Biochemist: The target is a voltage-gated potassium channel from Actinomycetes, possibly just one domain: MTDHILVIGYGDTGRSAVNSVLASQSDARLTVLDIDFLAAVEATANGVAAVVGDGRDRCALDEAAADIADRVIVAVPDDLNAFLITRAVRPLNPDTLIVVVIREPVNHAIFTSDGIVTVHKQQPPDDRQT

The starting antibody Fv, numbered sequentially along each chain, is: VH: EVQLVESGGGLVQPGGSLRLSCAASGFTFSDFYMHWVRQAPGKGLEWVAVINPNSGTTAYADSVKGRFTISADTSKNTAYLQMNSLRAEDTAVYYCARNEYKSSPYFDYWGQGTLVTVSS VL: DIQMTQSPSSLSASVGDRVTITCRASQDIYSRLAWYQQKPGKAPKLLIYSASSLQSGVPSRFSGSGSGTDFTLTISSLQPEDFATYYCQQYKSHPFTFGQGTKVEIK

Computed backbone of the complex, before any changes:
Amino acid sequence: MTDHILVIGYGDTGRSAVNSVLASQSDARLTVLDIDFLAAVEATANGVAAVVGDGRDRCALDEAAADIADRVIVAVPDDLNAFLITRAVRPLNPDTLIVVVIREPVNHAIFTSDGIVTVHKQQPPDDRQT
Amino acid sequence: EVQLVESGGGLVQPGGSLRLSCAASGFTFSDFYMHWVRQAPGKGLEWVAVINPNSGTTAYADSVKGRFTISADTSKNTAYLQMNSLRAEDTAVYYCARNEYKSSPYFDYWGQGTLVTVSS
Amino acid sequence: DIQMTQSPSSLSASVGDRVTITCRASQDIYSRLAWYQQKPGKAPKLLIYSASSLQSGVPSRFSGSGSGTDFTLTISSLQPEDFATYYCQQYKSHPFTFGQGTKVEIK
């Protein structure tokens, strides 16, 4: 079975997540969800399925097939929006693993629900957190 | 009070070049993607190109890639379409249209268009 | 590319008639569909977005319905000013594509 992986947010972090998935699971089926339609055009040009929409919006998540995703990676740049996205995804897919890339390490504490794993994004050297 | 005014259309021979302008007023230019959509005489609508005027990021229809370049000057609230290597099938009315930045790409306002005729 | 097919290509109707125009997408576009009105010599005007949401300033006699692949624009009571060509447009994926248009003629 080919895993279906949903990446929400296709900025620098989302692109890195897509590249990491393809490097480790070359046969995975990837879908990107981003509110910026030009980000979706870029993803499509790179052979990745893309949906334009807000990751907090039920209709956008339905269109991105969040309900059948085997994993959801939340790569948006704002940790509060990332949290709101996890709350929107969970009712649609109770069992999926949600990986959240957080910007502020202290915000790990707001992601306490079962099946949510946080990963801290490494920042540029002058903003680096250990 | 929203206005989009296209200019620069005209008659040009095949292989020629033309530059279209779309002057925008009555709204915050940086809140919108700017598009060109064309309509051949008696035919339907065809999307041509888009620019994000903040980042300069662009996309093009396959029929115009490598020949057309969309650009924007935010200090003048103006989008441009540079058209090179023009062909007869590029003959159309060219509309500029906007859609709200980071929103769904339906066009809530269109200019009145400028006619480009490519003929020997 | 997502192909958009409109039906009919043209129709004639009387003032006061109920007019229905259909649009079919070659694949699921969910509700990412807009309808435009274009009068002769004029630019298109947005009527409907998100399949069924009425644009501000558009008369309430216009309505849209459908999702997935089949969509409908309805004019509940045709008026003389509704003589125009109507286009659907999908915005599910690049490139954005339009239907071929439906010309509405008023007797």

Structural biologist: All structures and outcomes here are computational predictions, untested by experiment.

Biochemist: The first round is H:Asn52→Arg/H:Tyr101→Gln. The asparagine grazes target Leu38, and the tyrosine has no steady contact. What happens?

Structural biologist: The pair ranks higher and becomes the incumbent. H:Arg52 forms a salt bridge with target Asp36, and H:Gln101 brushes Phe37. In CDR-H3, H:Lys102 and H:Ser103 gain backbone hydrogen bonds to target Phe37 and Ile35. Both charge pairing and a better-seated loop may contribute.

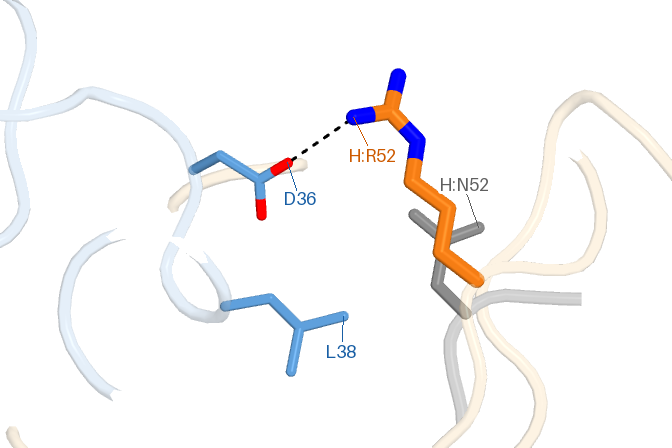
H:Asn52→Arg near Asp36 and Leu38, with the old side chain gray, the new orange and target residues blue. The close-ups each come from a single predicted structure, whose polar contacts are dashed; the description keeps to bonds found in a majority of the models.

Biochemist: What about H:Glu100→Lys/L:Tyr30→Arg? The glutamate has no lasting contact, while the tyrosine lies against target Glu63.

Structural biologist: That ranks lower. H:Lys100 finds no steady partner. L:Arg30 bonds to the target's Cys59 backbone and pairs with Glu63, but L:Arg32 loses its own bridge there, suggesting competition for one carboxylate.

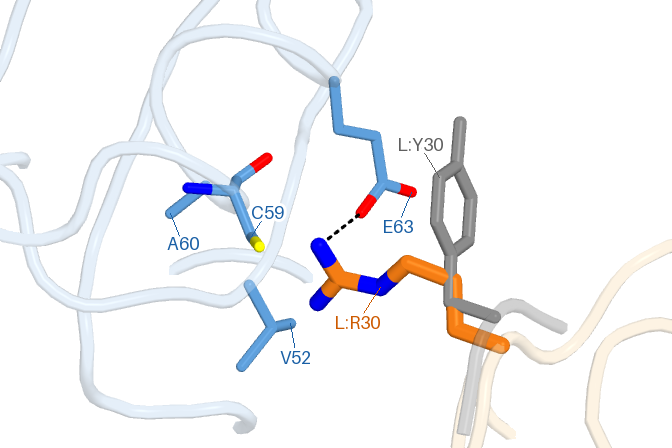
L:Tyr30→Arg beside target Cys59 and Glu63.

Biochemist: And H:Asn99→Phe/L:Tyr30→Asn/L:Phe96→Ile? H:Asn99 skims target Phe37, L:Phe96 packs against it, and L:Tyr30 meets Glu63.

Structural biologist: This is expected to be a far weaker binder, with no reliable placement. Losing two aromatic contacts could be responsible, as could crowding near Phe37.

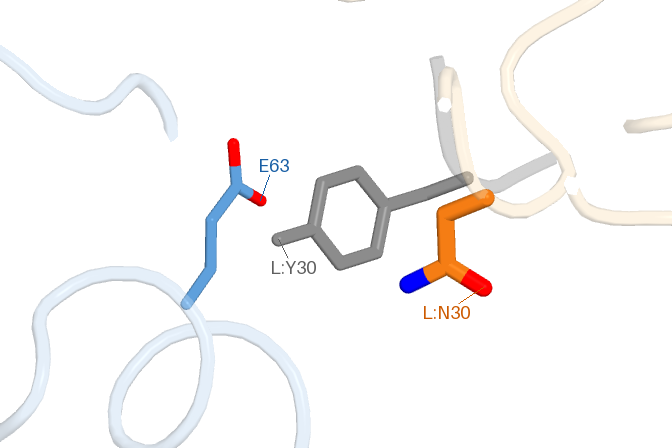
L:Tyr30→Asn overlaid on the incumbent's pose, near target Glu63.

Biochemist: Take H:Ser104→Pro/L:Tyr30→Arg. The serine has no stable contact; the tyrosine rests on target Glu63.

Structural biologist: It ranks far lower, and its position is uncertain. L:Arg30 allowed a defined complex earlier, so I suspect the proline distorts CDR-H3.

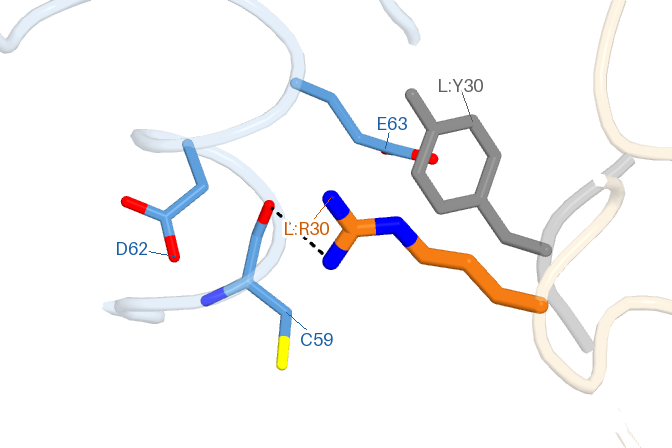
L:Tyr30→Arg near target Cys59, Asp62 and Glu63.

Biochemist: How does L:Tyr30→Trp/L:Arg32→Tyr fare? Both old residues contact target Glu63, and the arginine also bonds to the Val52 backbone.

Structural biologist: We expect a weaker binder. L:Trp30 covers target Cys59, Ala60 and Glu63, while L:Tyr32 packs against Gly53 and hydrogen-bonds to Asp57 and the Asp54 backbone. But the antibody shifts, pulling H:Tyr33, H:His35 and H:Val50 off Phe37. That loss, with the missing salt bridge, probably outweighs the gains.

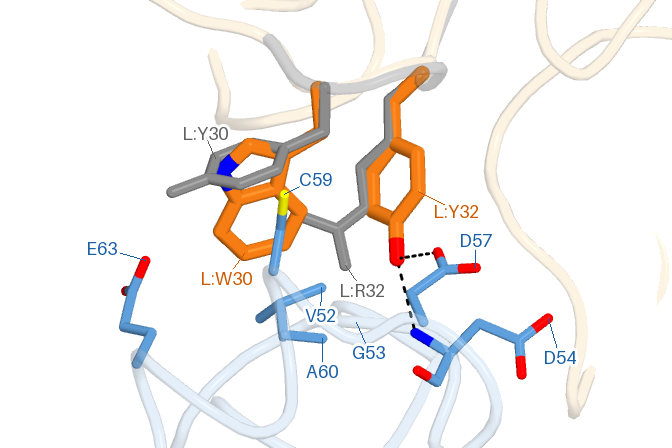
L:Tyr30→Trp/L:Arg32→Tyr near target Gly53, Asp57 and Glu63, with the old binder overlaid on the new pose.

Biochemist: Consider H:Arg52→Lys/H:Ala59→Met/L:Arg32→His. The arginines pair with target Asp36 and Glu63 respectively; the alanine grazes Leu38 and Val41.

Structural biologist: The variant ranks far lower. H:Lys52 keeps the Asp36 bridge, H:Met59 packs against Phe37 and Val41, and L:His32 trades the Glu63 bridge for a hydrogen bond and packing. Both CDR-H3 backbone bonds vanish, which may matter more than the added hydrophobic contact.

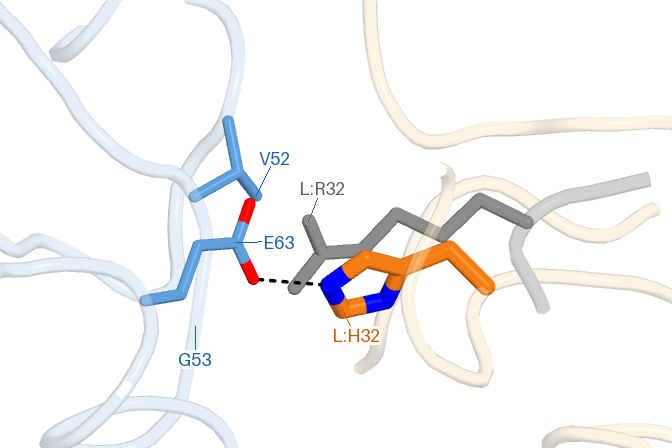
L:Arg32→His beside target Val52, Gly53 and Glu63.

Biochemist: What of H:Tyr33→Leu/H:Ser103→Gly? The tyrosine hydrogen-bonds to target Asp36 and packs along Asp36, Phe37 and Leu38. The serine holds Ile35.

Structural biologist: A much weaker binder is expected, with no dependable pose. Leucine lacks the ring and hydroxyl, and glycine may loosen the loop.

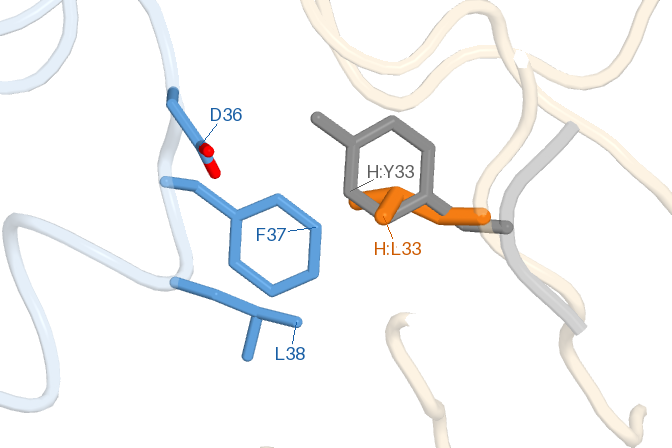
H:Tyr33→Leu beside target Asp36, Phe37 and Leu38.

Biochemist: Then H:Thr57→Trp/H:Ser103→Arg? The threonine touches target Leu38, and the serine bonds backbone-to-backbone with Ile35.

Structural biologist: It falls far lower in the ranking, without a convincing placement. Either large side chain might obstruct a close approach.

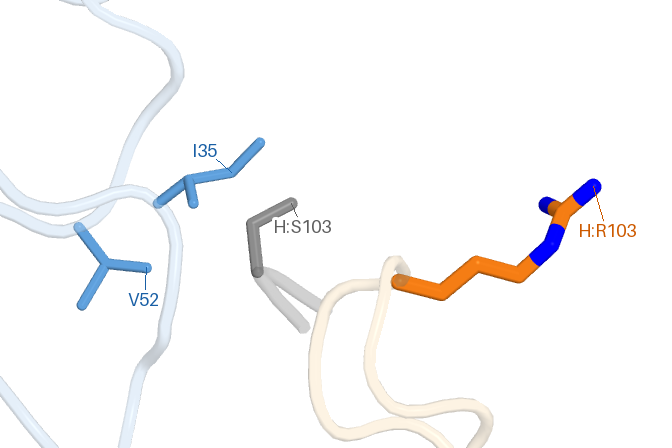
H:Ser103→Arg overlaid on the incumbent's pose, near target Ile35 and Val52.

Biochemist: And H:Ser103→Arg/L:Tyr30→Lys/L:Phe96→Ile, replacing residues that contact target Ile35, Glu63 and Phe37 respectively?

Structural biologist: This too ranks far lower, with an unresolved pose. H:Arg103 and L:Ile96 each appeared in another poorly placed variant, so both are suspects.

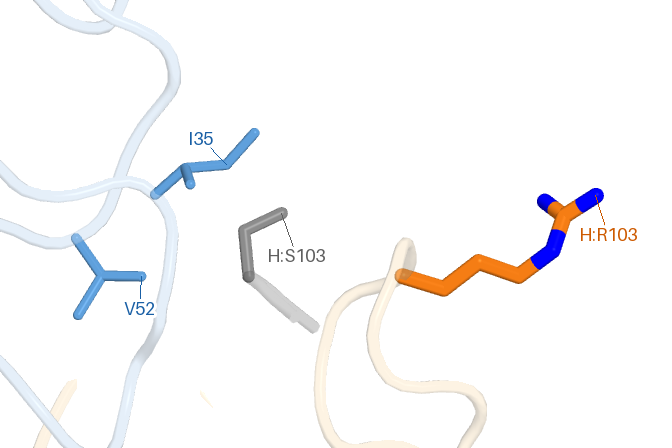
H:Ser103→Arg superimposed on the incumbent's pose, beside target Ile35 and Val52.

Biochemist: How about H:Thr57→Arg/H:Lys102→Pro? The threonine meets target Leu38. The lysine packs against Ile35 and Asp36, its backbone bonding to Phe37.

Structural biologist: This is expected to be a stronger binder and becomes the incumbent. H:Arg57 retains Leu38 and adds a salt bridge to target Glu42. H:Pro102 gives up Ile35 but keeps the other contacts, perhaps stiffening the loop in a useful shape. Either substitution could explain the gain.

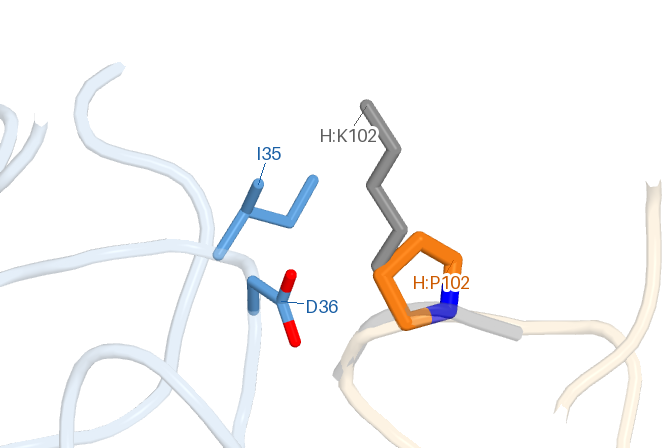
H:Lys102→Pro beside target Ile35 and Asp36.

Biochemist: What follows from H:Ala59→Gly/H:Pro105→His? The alanine lightly touches target Leu38 and Val41, and the proline sits against Phe37.

Structural biologist: They rank far lower together, and no trustworthy complex emerges. A larger, polar histidine may fit badly against Phe37, though glycine could also destabilize CDR-H2.

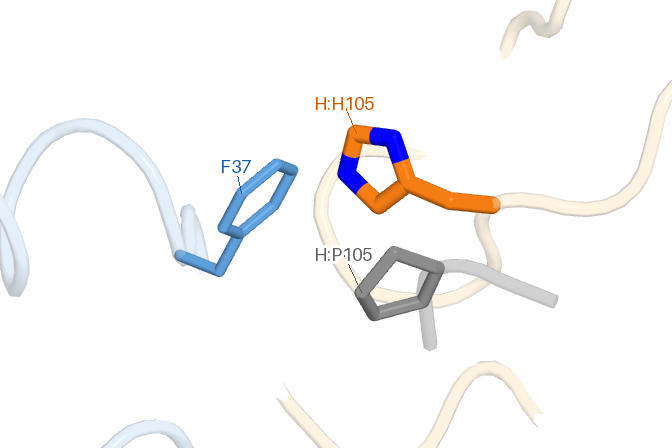
H:Pro105→His beside target Phe37.

Biochemist: Take H:Arg57→Glu/H:Ser103→Thr/L:Arg32→Lys. H:Arg57 contacts target Leu38 and Glu42, H:Ser103 holds Ile35, and L:Arg32 engages Val52 and Glu63.

Structural biologist: The combination ranks higher, making it the incumbent. H:Thr103 keeps Ile35 and adds packing against Gly53, plausibly through its extra methyl. L:Lys32 preserves both interactions, though L:Lys92 loses its Glu63 bridge. H:Glu57 sits near acidic Asp36 and Glu42, which should repel it, so the contacts don't fully explain the gain.

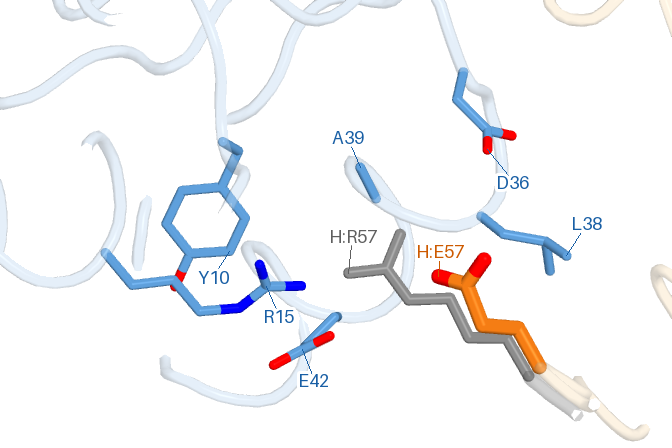
H:Arg57→Glu near target Arg15, Asp36, Leu38 and Glu42.

Biochemist: And H:Pro102→Ile/L:Phe96→Leu? The proline packs against target Asp36 and bonds to Phe37's backbone; the phenylalanine packs against Phe37.

Structural biologist: The prediction is a weaker binder. Both replacements keep those contacts, and L:His94 now reaches Phe37, but H:Tyr33, H:His35 and H:Val50 lose it. The pocket around that ring apparently rearranges unfavorably.

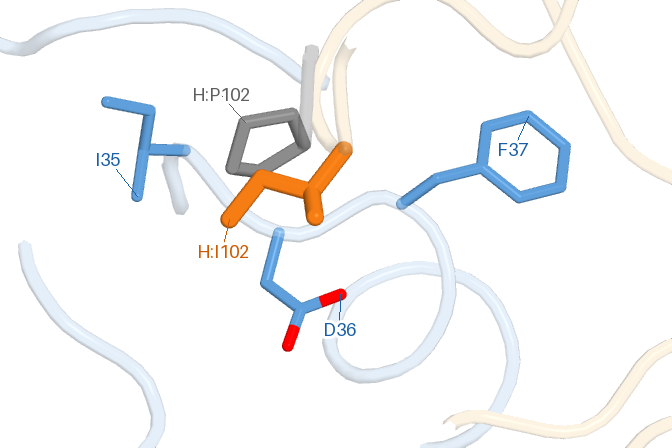
H:Pro102→Ile beside target Ile35, Asp36 and Phe37.

Biochemist: What about H:Thr103→Leu/L:Phe96→Tyr? The threonine lies against target Ile35 and Gly53, the phenylalanine against Phe37.

Structural biologist: It ranks far lower and cannot be placed reliably. Leucine may be too bulky there, or tyrosine may bury an unpartnered hydroxyl.

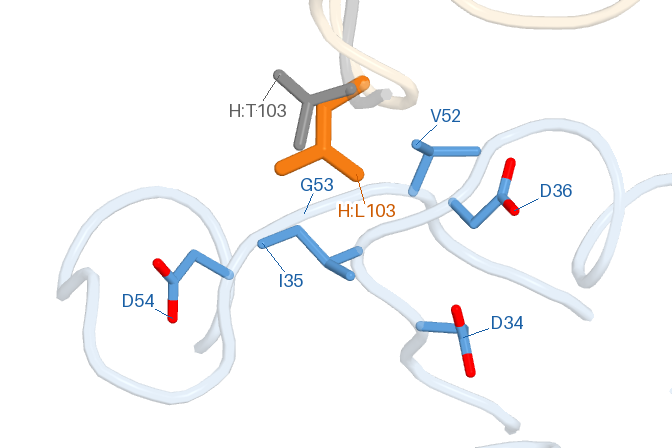
H:Thr103→Leu overlaid on the incumbent's pose, near target Ile35, Val52 and Gly53.

Biochemist: How does H:Tyr33→Thr/H:Pro102→Asn do? Both old residues contact target Asp36 and Phe37, and the tyrosine also reaches Leu38.

Structural biologist: We expect a far weaker binder. H:Thr33 only brushes Phe37 and Leu38, H:Asn102 touches Ile35 instead of its former partners, and H:Thr103 loses Ile35 and Gly53. The central packing and backbone pairing seem to unravel together.

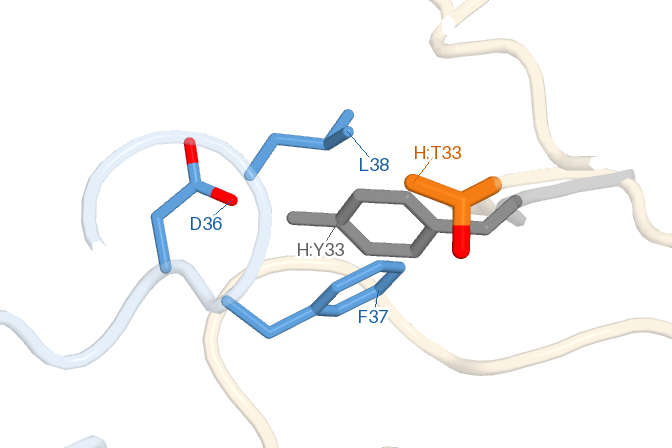
H:Tyr33→Thr beside target Asp36, Phe37 and Leu38.

Biochemist: And H:Glu57→Thr/H:Thr103→Ser/L:Tyr30→Arg? The glutamate lies near target Asp36 and Glu42, the threonine contacts Ile35 and Gly53, and the tyrosine meets Glu63.

Structural biologist: That ranks lower. H:Thr57 regains Leu38, but H:Ser103 lacks the Gly53 contact. L:Arg30 and L:Lys92 pair with Glu63 while L:Lys32 loses it. Those losses may outweigh the relief of charge repulsion.

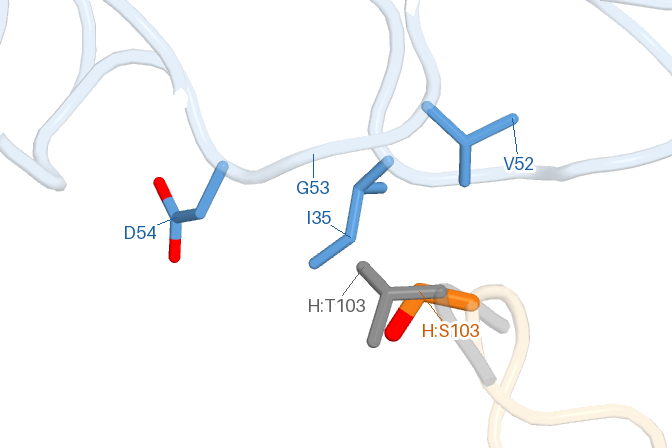
H:Thr103→Ser near target Ile35 and Gly53.

Biochemist: Which design comes out best?

Structural biologist: The incumbent, carrying H:Asn52→Arg/H:Thr57→Glu/H:Tyr101→Gln/H:Lys102→Pro/H:Ser103→Thr/L:Arg32→Lys relative to the start. It ranks far higher than that design, with a confidently predicted interface: VH: EVQLVESGGGLVQPGGSLRLSCAASGFTFSDFYMHWVRQAPGKGLEWVAVIRPNSGETAYADSVKGRFTISADTSKNTAYLQMNSLRAEDTAVYYCARNEQPTSPYFDYWGQGTLVTVSS VL: DIQMTQSPSSLSASVGDRVTITCRASQDIYSKLAWYQQKPGKAPKLLIYSASSLQSGVPSRFSGSGSGTDFTLTISSLQPEDFATYYCQQYKSHPFTFGQGTKVEIK

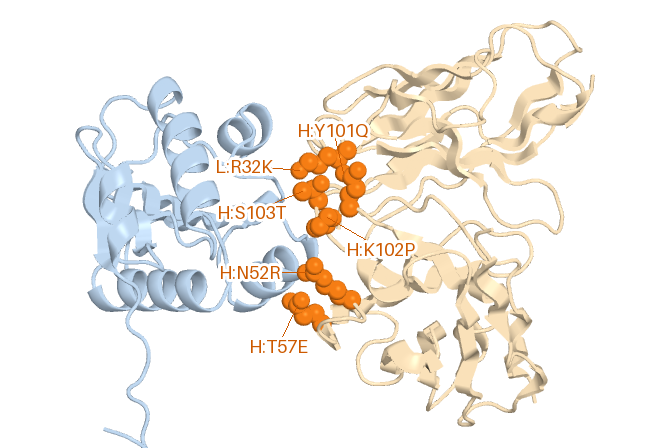
The final complex, with the target pale blue, the binder pale orange and changed side chains as orange spheres.

Biochemist: So what does this target want?

Structural biologist: The predictions favor enclosing its helical Phe37 with H:Tyr33, H:His35, H:Val50, H:Pro105 and L:Phe96, a largely ring-lined, hydrophobic pocket, while H:Ala59 and L:His94 cover Val41. Target Asp36 suits a hydrogen bond from H:Tyr33 and a positive charge at H:52. CDR-H3 does best with compact residues, H:Pro102 and H:Thr103, pairing with the target backbone at Phe37 and Ile35. Target Glu63 suits tyrosine at L:30 and a cation at L:32. The preference at H:57 remains unclear.

The predictions disfavor bulk at H:103, replacing the rings around Phe37, and a competing cation at L:30. Because substitutions always came in groups, each single-position preference is an inference.